Engineer: The target is a gamma-glutamylcyclotransferase family protein from Myxococcales: MHLFVYGTLRRDAGHPMHGPLRECARLRGRGRTRGILYMIGERYPGLVLDATAGWVTGELYQLHRPAVLERLDEYEGASERDPEPREYRRVRAPVRLDDGRDHSAWIYEYAWPIAGRVVIASGDFLRREG

The starting nanobody, numbered sequentially along its chain, is: QVQLVESGGGLVQPGGSLRLSCVASGFTIDDGYTNWFRQAPGKEREFVAGVYGLNGDTYYADSVKGRFTVSRDDAKNTVYLQMNSLKPEDTGVYYCKRKLKDLAIDLWGQGTQVTVSS

This is the structural model for those sequences.
């Protein structure tokens, strides 16, 4: 079971919620998925998957304790306990590792309206003009 | 630091109206949904309504659709809940809530009591 993370959950983003992920998963490597990456306020990113768009950079993790997804769902506002509309939804999408290998992975896709949000043109939350 | 403060609760007769306010401090409401929840005695909190700060989109629980209106005032960093045609089952403590993902917290206000009684 794989999870692709592209924002605050990345190892170098400095967010405390990376801790639970690191404890429950093995990093497979850096990779990318097709979509558009938006900045939400000036605080964190949201991905909208789009097979015709450019690349969004992230990290692929193999979960050895998949129960961590319940905690991550709560963090992302994607859980059954979160009111609709939920901020993110967890979906499967193709991910390509930098070494060329392909995986199907869980990804937190942004689900709130994005009209008027600024696009992170680099596709990489850690390489944005901030 | 970050804070939500509700006001405007009170005692009202069935069929009456109240307007609740939720003032945000330490963050702006325009970056996401600010939601109203309510809690009757002995029950879990339940979603009532929410408003998206960016564009003003609103969502309502089925039990309040057509009776309640949520709105925002960005200049005052405030969300409102206009409650009309109140029923005894609307009685409870009303909370506003905001997820602050960058801080990894769900922020709740202290609540304001609404009592609908004949």
């Amino acid at each position: 079971m794989h999870l692709f993370v592209y924002g605050t959950l990345r190892r170098d983003a400095g967010h405390p919620m990376h801790g639970p992920l690191r404890e429950c998963a093995r990093l497979r490597g850096r990779g990318r998925t097709r979509g558009i990456l938006y900045m939400i306020g000036e605080r964190y990113p949201g991905l909208v998957l789009d097979a015709t768009a450019g690349w969004v950079t992230g990290e692929l993790y193999q979960l050895h304790r998949p129960a961590v997804l319940e905690r991550l769902d709560e963090y992302e506002g994607a859980s059954e306990r979160d009111p609709e509309p939920r901020e993110y939804r967890r979906v499967r999408a193709p991910v390509r590792l930098d070494d060329g290998r392909d995986h199907s992975a869980w990804i937190y896709e942004y689900a709130w309206p994005i009209a008027g949000r600024v696009v992170i043109a680099s596709g990489d939350f850690l390489r944005r003009e901030g | 630091q970050v804070q939500l403060v509700e006001s405007g609760g009170g005692l009202v007769q069935p069929g009456g109206s109240l307007r609740l306010s939720c003032v945000a401090s330490g963050f702006t409401i325009d970056d996401g949904y600010t939601n109203w929840f309510r809690q009757a005695p002995g029950k879990e909190r339940e979603f009532v309504a929410g408003v998206y700060g960016l564009n003003g989109d609103t969502y309502y629980a089925d039990s309040v659709k057509g009776r309640f209106t949520v709105s925002r005032d960005d200049a005052k960093n405030t969300v409102y809940l206009q409650m009309n045609s109140l029923k005894p089952e609307d009685t409870g403590v009303y909370y506003c809530k905001r997820k602050l993902k960058d801080l990894a917290i769900d922020l709740w206000g202290q609540g304001t009591q609404v009592t609908v009684s004949s």

Analyst: Every structure and outcome here is a model prediction, not an experimental finding.

Engineer: Do Asn35Ile and Lys99Arg make this a better binder?

Analyst: Yes, they are predicted to, and both are kept. In CDR1, Ile35 rests against target Pro83, a nonpolar ring that asparagine only grazes. In CDR3, Arg99 hydrogen-bonds to the target backbone at Tyr75, whereas lysine reaches Glu74. Either mutation could account for the gain.

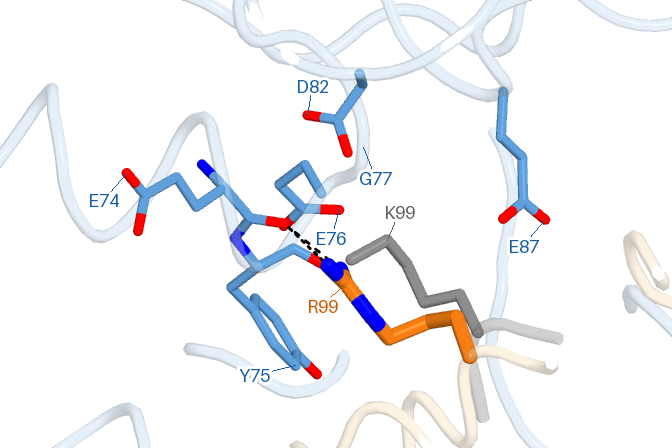
Lys99Arg, with the old side chain gray, the new one orange, and target residues including Glu74 and Tyr75 blue. These views use one predicted model apiece and draw its polar contacts as dashes; the text counts only contacts that most of the models share.

Engineer: Is the Thr28Tyr, Asp102Trp variant stronger than the best design so far?

Analyst: Yes, it is modelled as stronger, and both carry forward. Binder position 102 in CDR3 trades a salt bridge with target Arg43 for packing against it, plausibly because aromatic rings pair well with arginine. Binder position 28 makes no lasting contact either way.

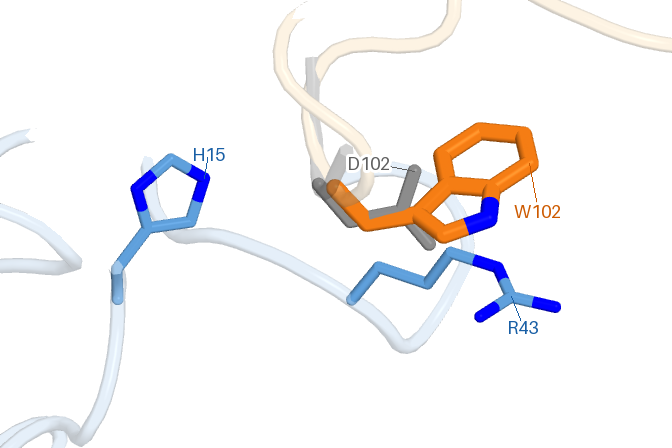
Asp102Trp beside target His15 and Arg43.

Engineer: I'm thinking about Arg99Lys with Trp102Asp. Worth it?

Analyst: Probably not; binding is predicted to fall, so neither stays. Lys99 keeps arginine's links to target Glu74 and Asp82 in this comparison, and Asp102 recovers the salt bridge to target Arg43. Losing tryptophan's broad surface may outweigh that charge pair.

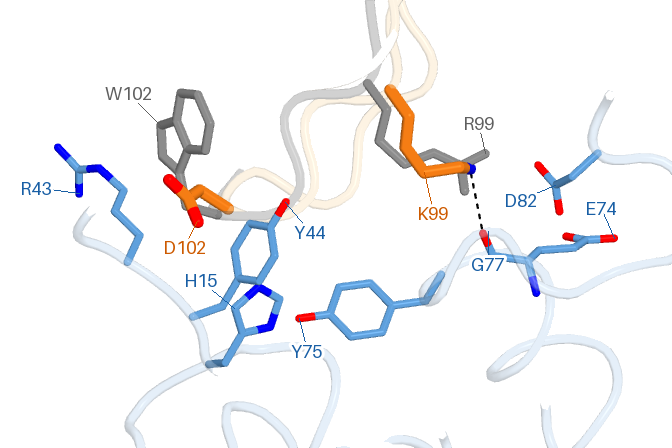
Arg99Lys and Trp102Asp with target Arg43, Glu74 and Asp82.

Engineer: How do Tyr52Phe and Lys101Arg affect recognition of the target?

Analyst: Predicted recognition suffers badly, and both are dropped. Phe52 in CDR2 retains tyrosine's packing. Binder Lys101 lies against target Tyr44 and Tyr75, pairing with Glu76 and hydrogen-bonding to Tyr88. Arginine adds polar contacts but loses that hydrogen bond, while binder Asp31 loses its salt bridge to target Arg117. The bulkier tip may disturb the wider fit.

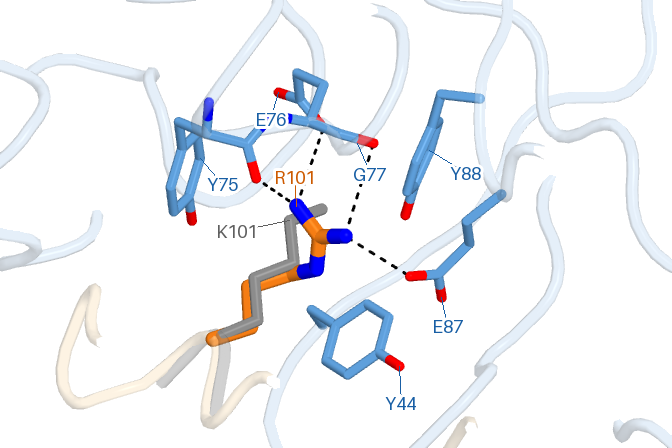
Lys101Arg among target Tyr44, Tyr75, Glu76 and Tyr88.

Engineer: Would you expect Tyr33Phe and Leu54Met to destabilise the complex?

Analyst: Yes, severe destabilisation is expected, so neither is kept. Without its hydroxyl, binder residue 33 cannot hydrogen-bond to the backbone of target Glu84. Met54 still touches target Arg117 but leaves Gly116, and binder Asp31 again loses its salt bridge. Those polar losses may be the cost.

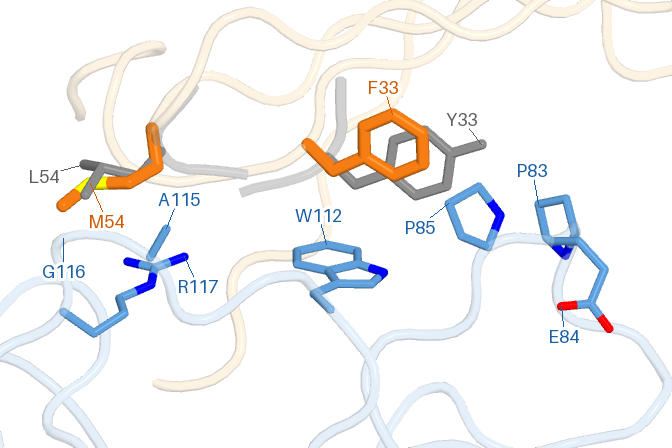
Tyr33Phe and Leu54Met with target Glu84, Trp112 and Arg117.

Engineer: Would Ile35Leu with Ala104Met be a stronger or weaker candidate?

Analyst: Far weaker, the predictions suggest, and it is set aside. Beforehand, Ile35 meets target Pro83, and binder Ala104 skims target His15 and Met17. The variant cannot be placed reliably, so its contacts offer no explanation.

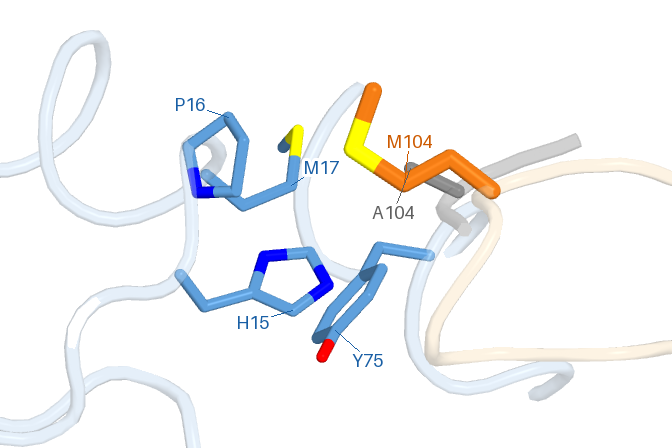
Ala104Met near target His15 and Met17.

Engineer: Do Gly32Pro and Trp102Asn make a better binder?

Analyst: No, a much worse one by prediction, so both go. Asparagine removes the ring lying against target Arg43, and proline may restrict CDR1 where glycine allows flexibility. Without a dependable structure, that remains conjecture.

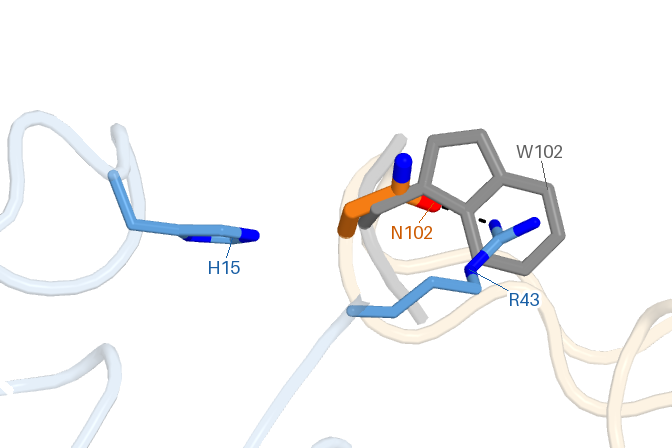
Trp102Asn beside target His15 and Arg43.

Engineer: Is the Tyr33Arg, Ala104Gly variant stronger than the best design so far?

Analyst: No, it is computed to be far weaker and is discarded. Arg33 bonds to the target backbone at Pro83 and Pro85 instead of Glu84, while binder Phe47 and Tyr59 lose their packing on that loop. Binder residue 104 hardly touches the target either way, so the disrupted loop contacts seem the likelier cause.

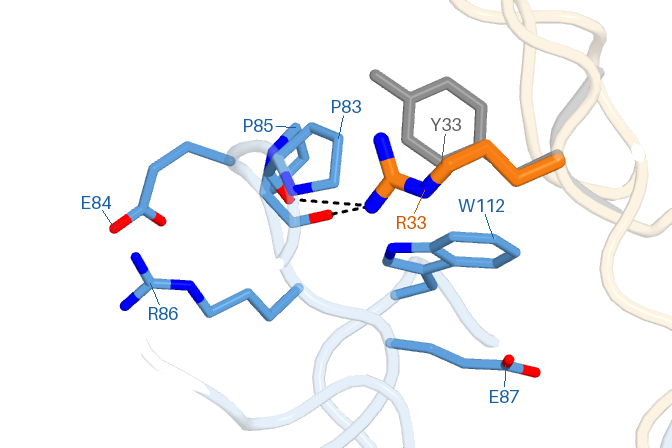
Tyr33Arg with target Pro83, Glu84, Pro85 and Trp112.

Engineer: What about Tyr59Trp with Trp102Ala? Worth it?

Analyst: Probably, yes. A gain in binding is predicted, and both are kept. The binder shifts: Trp59 in CDR2 lies against target Pro113, whereas tyrosine meets Glu84 and Pro85. Binder Tyr33 also leaves that loop, reaching target Ile40 and Tyr110. Ala102 gives up the packing on target Arg43, which appears dispensable in this arrangement.

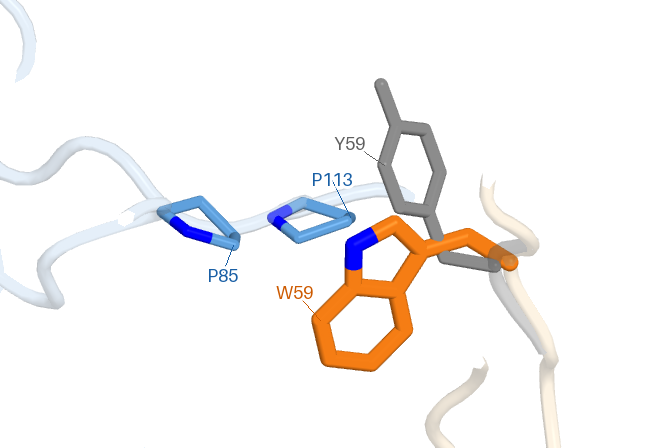
Tyr59Trp with target Pro85 and Pro113, the old binder laid onto the new pose.

Engineer: Can you help me understand what Tyr52Phe and Ala104Ile do to recognition?

Analyst: Modelled recognition suffers greatly, and neither stays. Phenylalanine lacks the hydroxyl with which binder Tyr52 now bonds to the backbone of target Ala115. Binder Ala104 now sits against target Tyr75, where isoleucine might crowd. Both are inferences, since the variant finds no convincing placement.

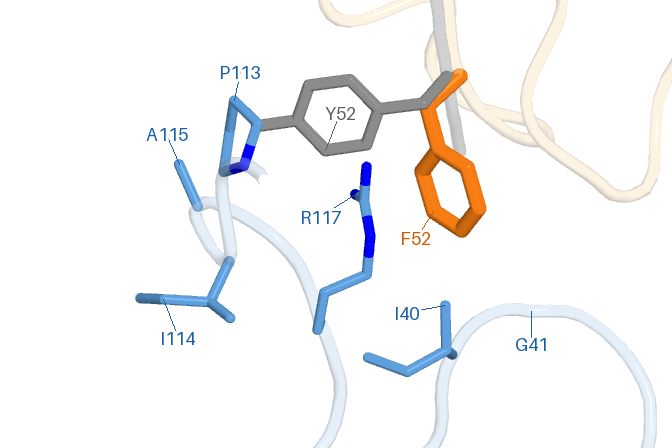
Tyr52Phe near target Pro113 and Ala115.

Engineer: Would you expect Tyr33Arg and Arg99Phe to destabilise the complex?

Analyst: Yes, a large loss of stability is predicted, so both are rejected. Binder Tyr33 nestles among target Ile40, Tyr110, Trp112 and Arg117, while binder Arg99 pairs with target Glu87 and bonds to the Tyr75 backbone. The variant's position is uncertain, but it probably puts charge where a ring fits and a ring where charge fits.

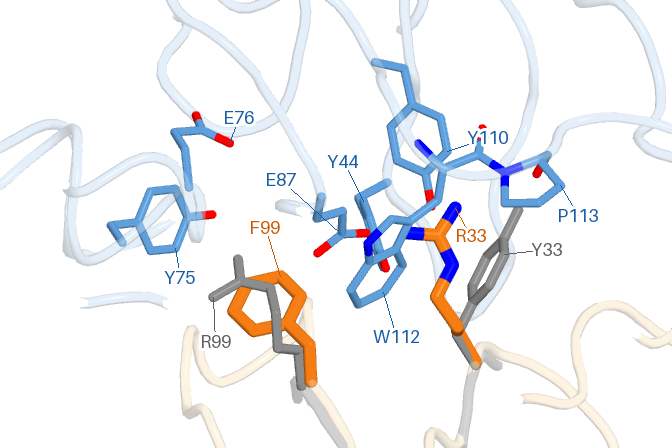
Tyr33Arg and Arg99Phe laid onto the earlier pose, with target Glu87, Tyr110 and Trp112.

Engineer: Would Ile35Asn with Trp59Tyr be a stronger or weaker candidate?

Analyst: Much weaker in the prediction, so Ile35 and Trp59 remain. They cover target Trp112 and Pro113, respectively. Restoring the starting residues plausibly removes useful nonpolar surface, though no trustworthy structure emerges to show it.

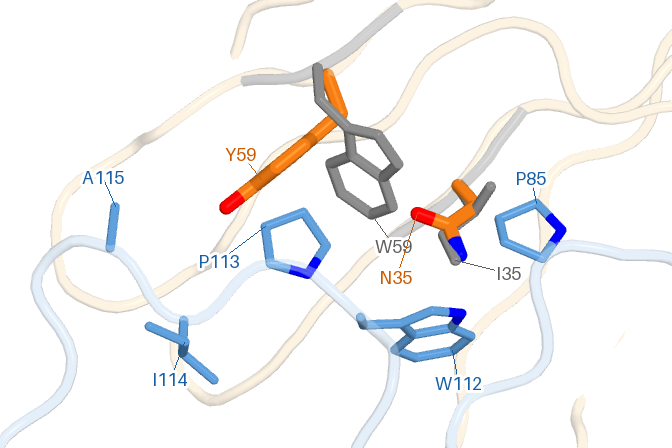
Trp59Tyr and Ile35Asn laid onto the earlier pose, with target Trp112 and Pro113.

Engineer: Do Gly32Met and Asp57Asn make this a better binder?

Analyst: Yes, according to the prediction, and both carry forward. Met32 reaches target Ile40, Arg43 and Tyr44, supplying packing that glycine cannot. Asn57 in CDR2 hydrogen-bonds to the backbone of target Ala115, which aspartate only brushes. Binder Asp30 also gains a salt bridge to target Arg43. This step doesn't separate the two mutations' contributions.

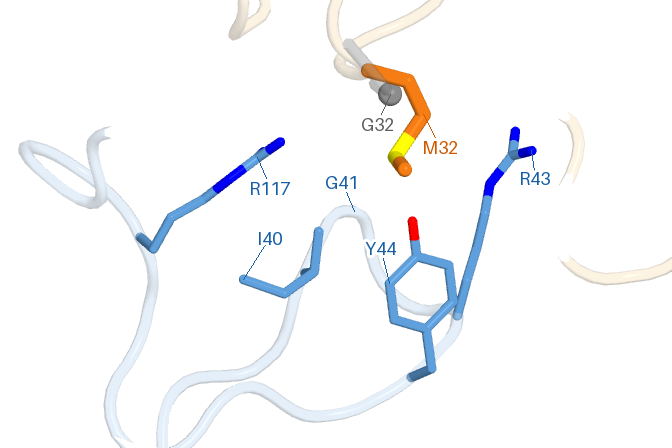
Gly32Met with target Ile40, Arg43 and Tyr44.

Engineer: Is the Tyr52Gln, Arg99Lys variant stronger than the best design so far?

Analyst: No, predicted binding is far weaker, and neither is adopted. Glutamine removes the ring against target Pro113. Lysine keeps the charge but may not span target Tyr75, Glu87 and Trp112 as arginine's broad tip does. The new contacts are too uncertain to check this.

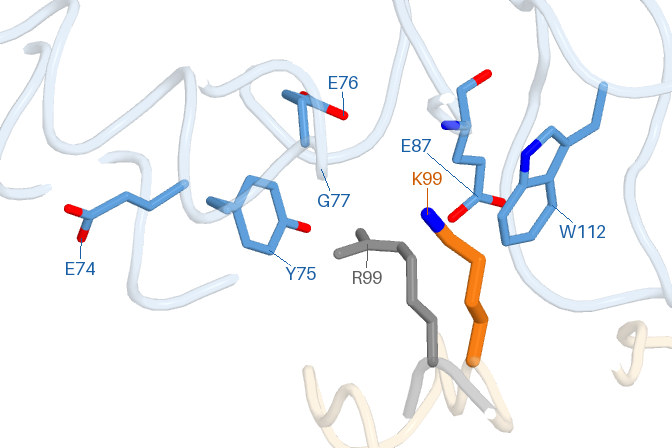
Arg99Lys laid onto the earlier pose, with target Tyr75, Glu87 and Trp112.

Engineer: Is Asp31Glu with Arg99Tyr worth it?

Analyst: Probably not; binding is predicted to fall sharply, so both are dropped. Binder Asp31 touches target Gly41 and pairs with Arg117, a fit that longer glutamate might upset. Tyr99 cannot replace the salt bridge to target Glu87. No reliable arrangement is available to test either idea.

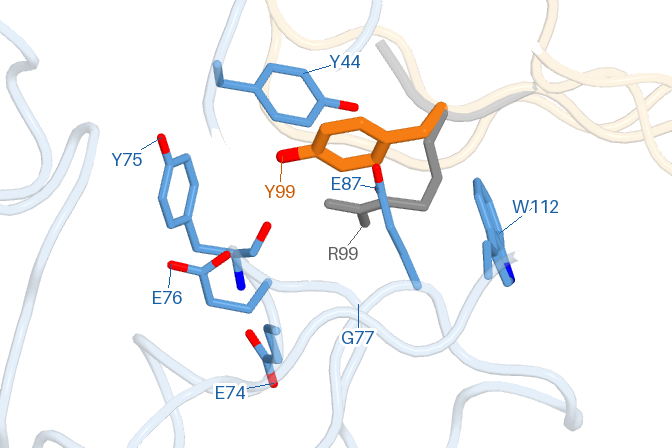
Arg99Tyr laid onto the earlier pose, with target Tyr75, Glu87 and Trp112.

Engineer: What effect do Asp30Ser and Trp59Tyr have on recognition?

Analyst: Recognition is expected to suffer heavily, and neither is kept. Serine lacks the charge that pairs with target Arg43, and tyrosine offers target Pro113 a smaller ring. The complex is again poorly defined. Both steps containing Trp59Tyr fare badly, which suggests tryptophan matters, though neither isolates it.

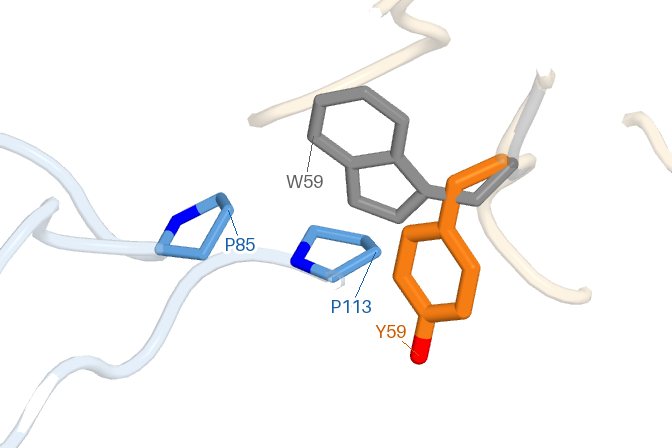
Trp59Tyr laid onto the earlier pose, with target Pro85 and Pro113.

Engineer: Which design is best overall?

Analyst: The one carrying Thr28Tyr, Gly32Met, Asn35Ile, Asp57Asn, Tyr59Trp, Lys99Arg and Asp102Ala. It has a confidently modelled interface and is predicted to bind far better than the start: QVQLVESGGGLVQPGGSLRLSCVASGFYIDDMYTIWFRQAPGKEREFVAGVYGLNGNTWYADSVKGRFTVSRDDAKNTVYLQMNSLKPEDTGVYYCKRRLKALAIDLWGQGTQVTVSS

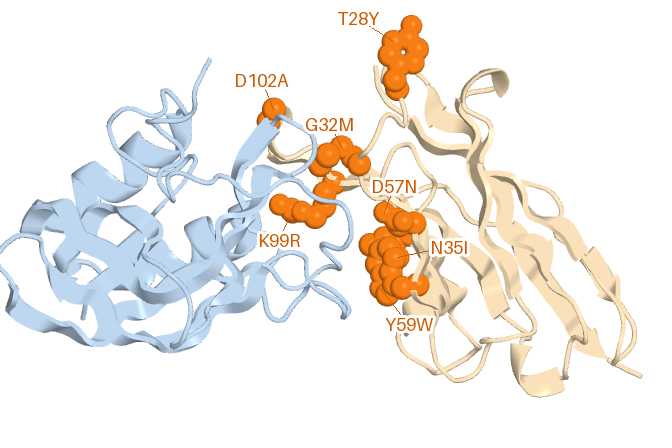
The final complex, with the target pale blue, the binder pale orange and side chains that differ from the start as orange spheres.

Engineer: What does this target want from a binder?

Analyst: The predictions favor aromatic and nonpolar side chains around target Trp112 and Pro113, supplied by binder Tyr33, Ile35, Tyr52 and Trp59, with Met32 reaching target Ile40 and Tyr44. Binder Tyr33, Tyr52 and Asn57 add hydrogen bonds to the target backbone, while framework Phe37, Phe47 and Trp108 cover target Pro83 and Pro85.

They also favor matched charges: acidic binder residues 30 and 31 facing target Arg43 and Arg117, binder Arg99 facing target Glu87, and binder Lys101 reaching target Glu76 among the tyrosines.

They argue against removing the binder's tyrosine hydroxyls at 33 and 52, shrinking Trp59, replacing Ile35 or Ala104, or treating lysine and arginine as interchangeable at 99 and 101. Because every mutation comes paired with another, each single-position preference remains an inference.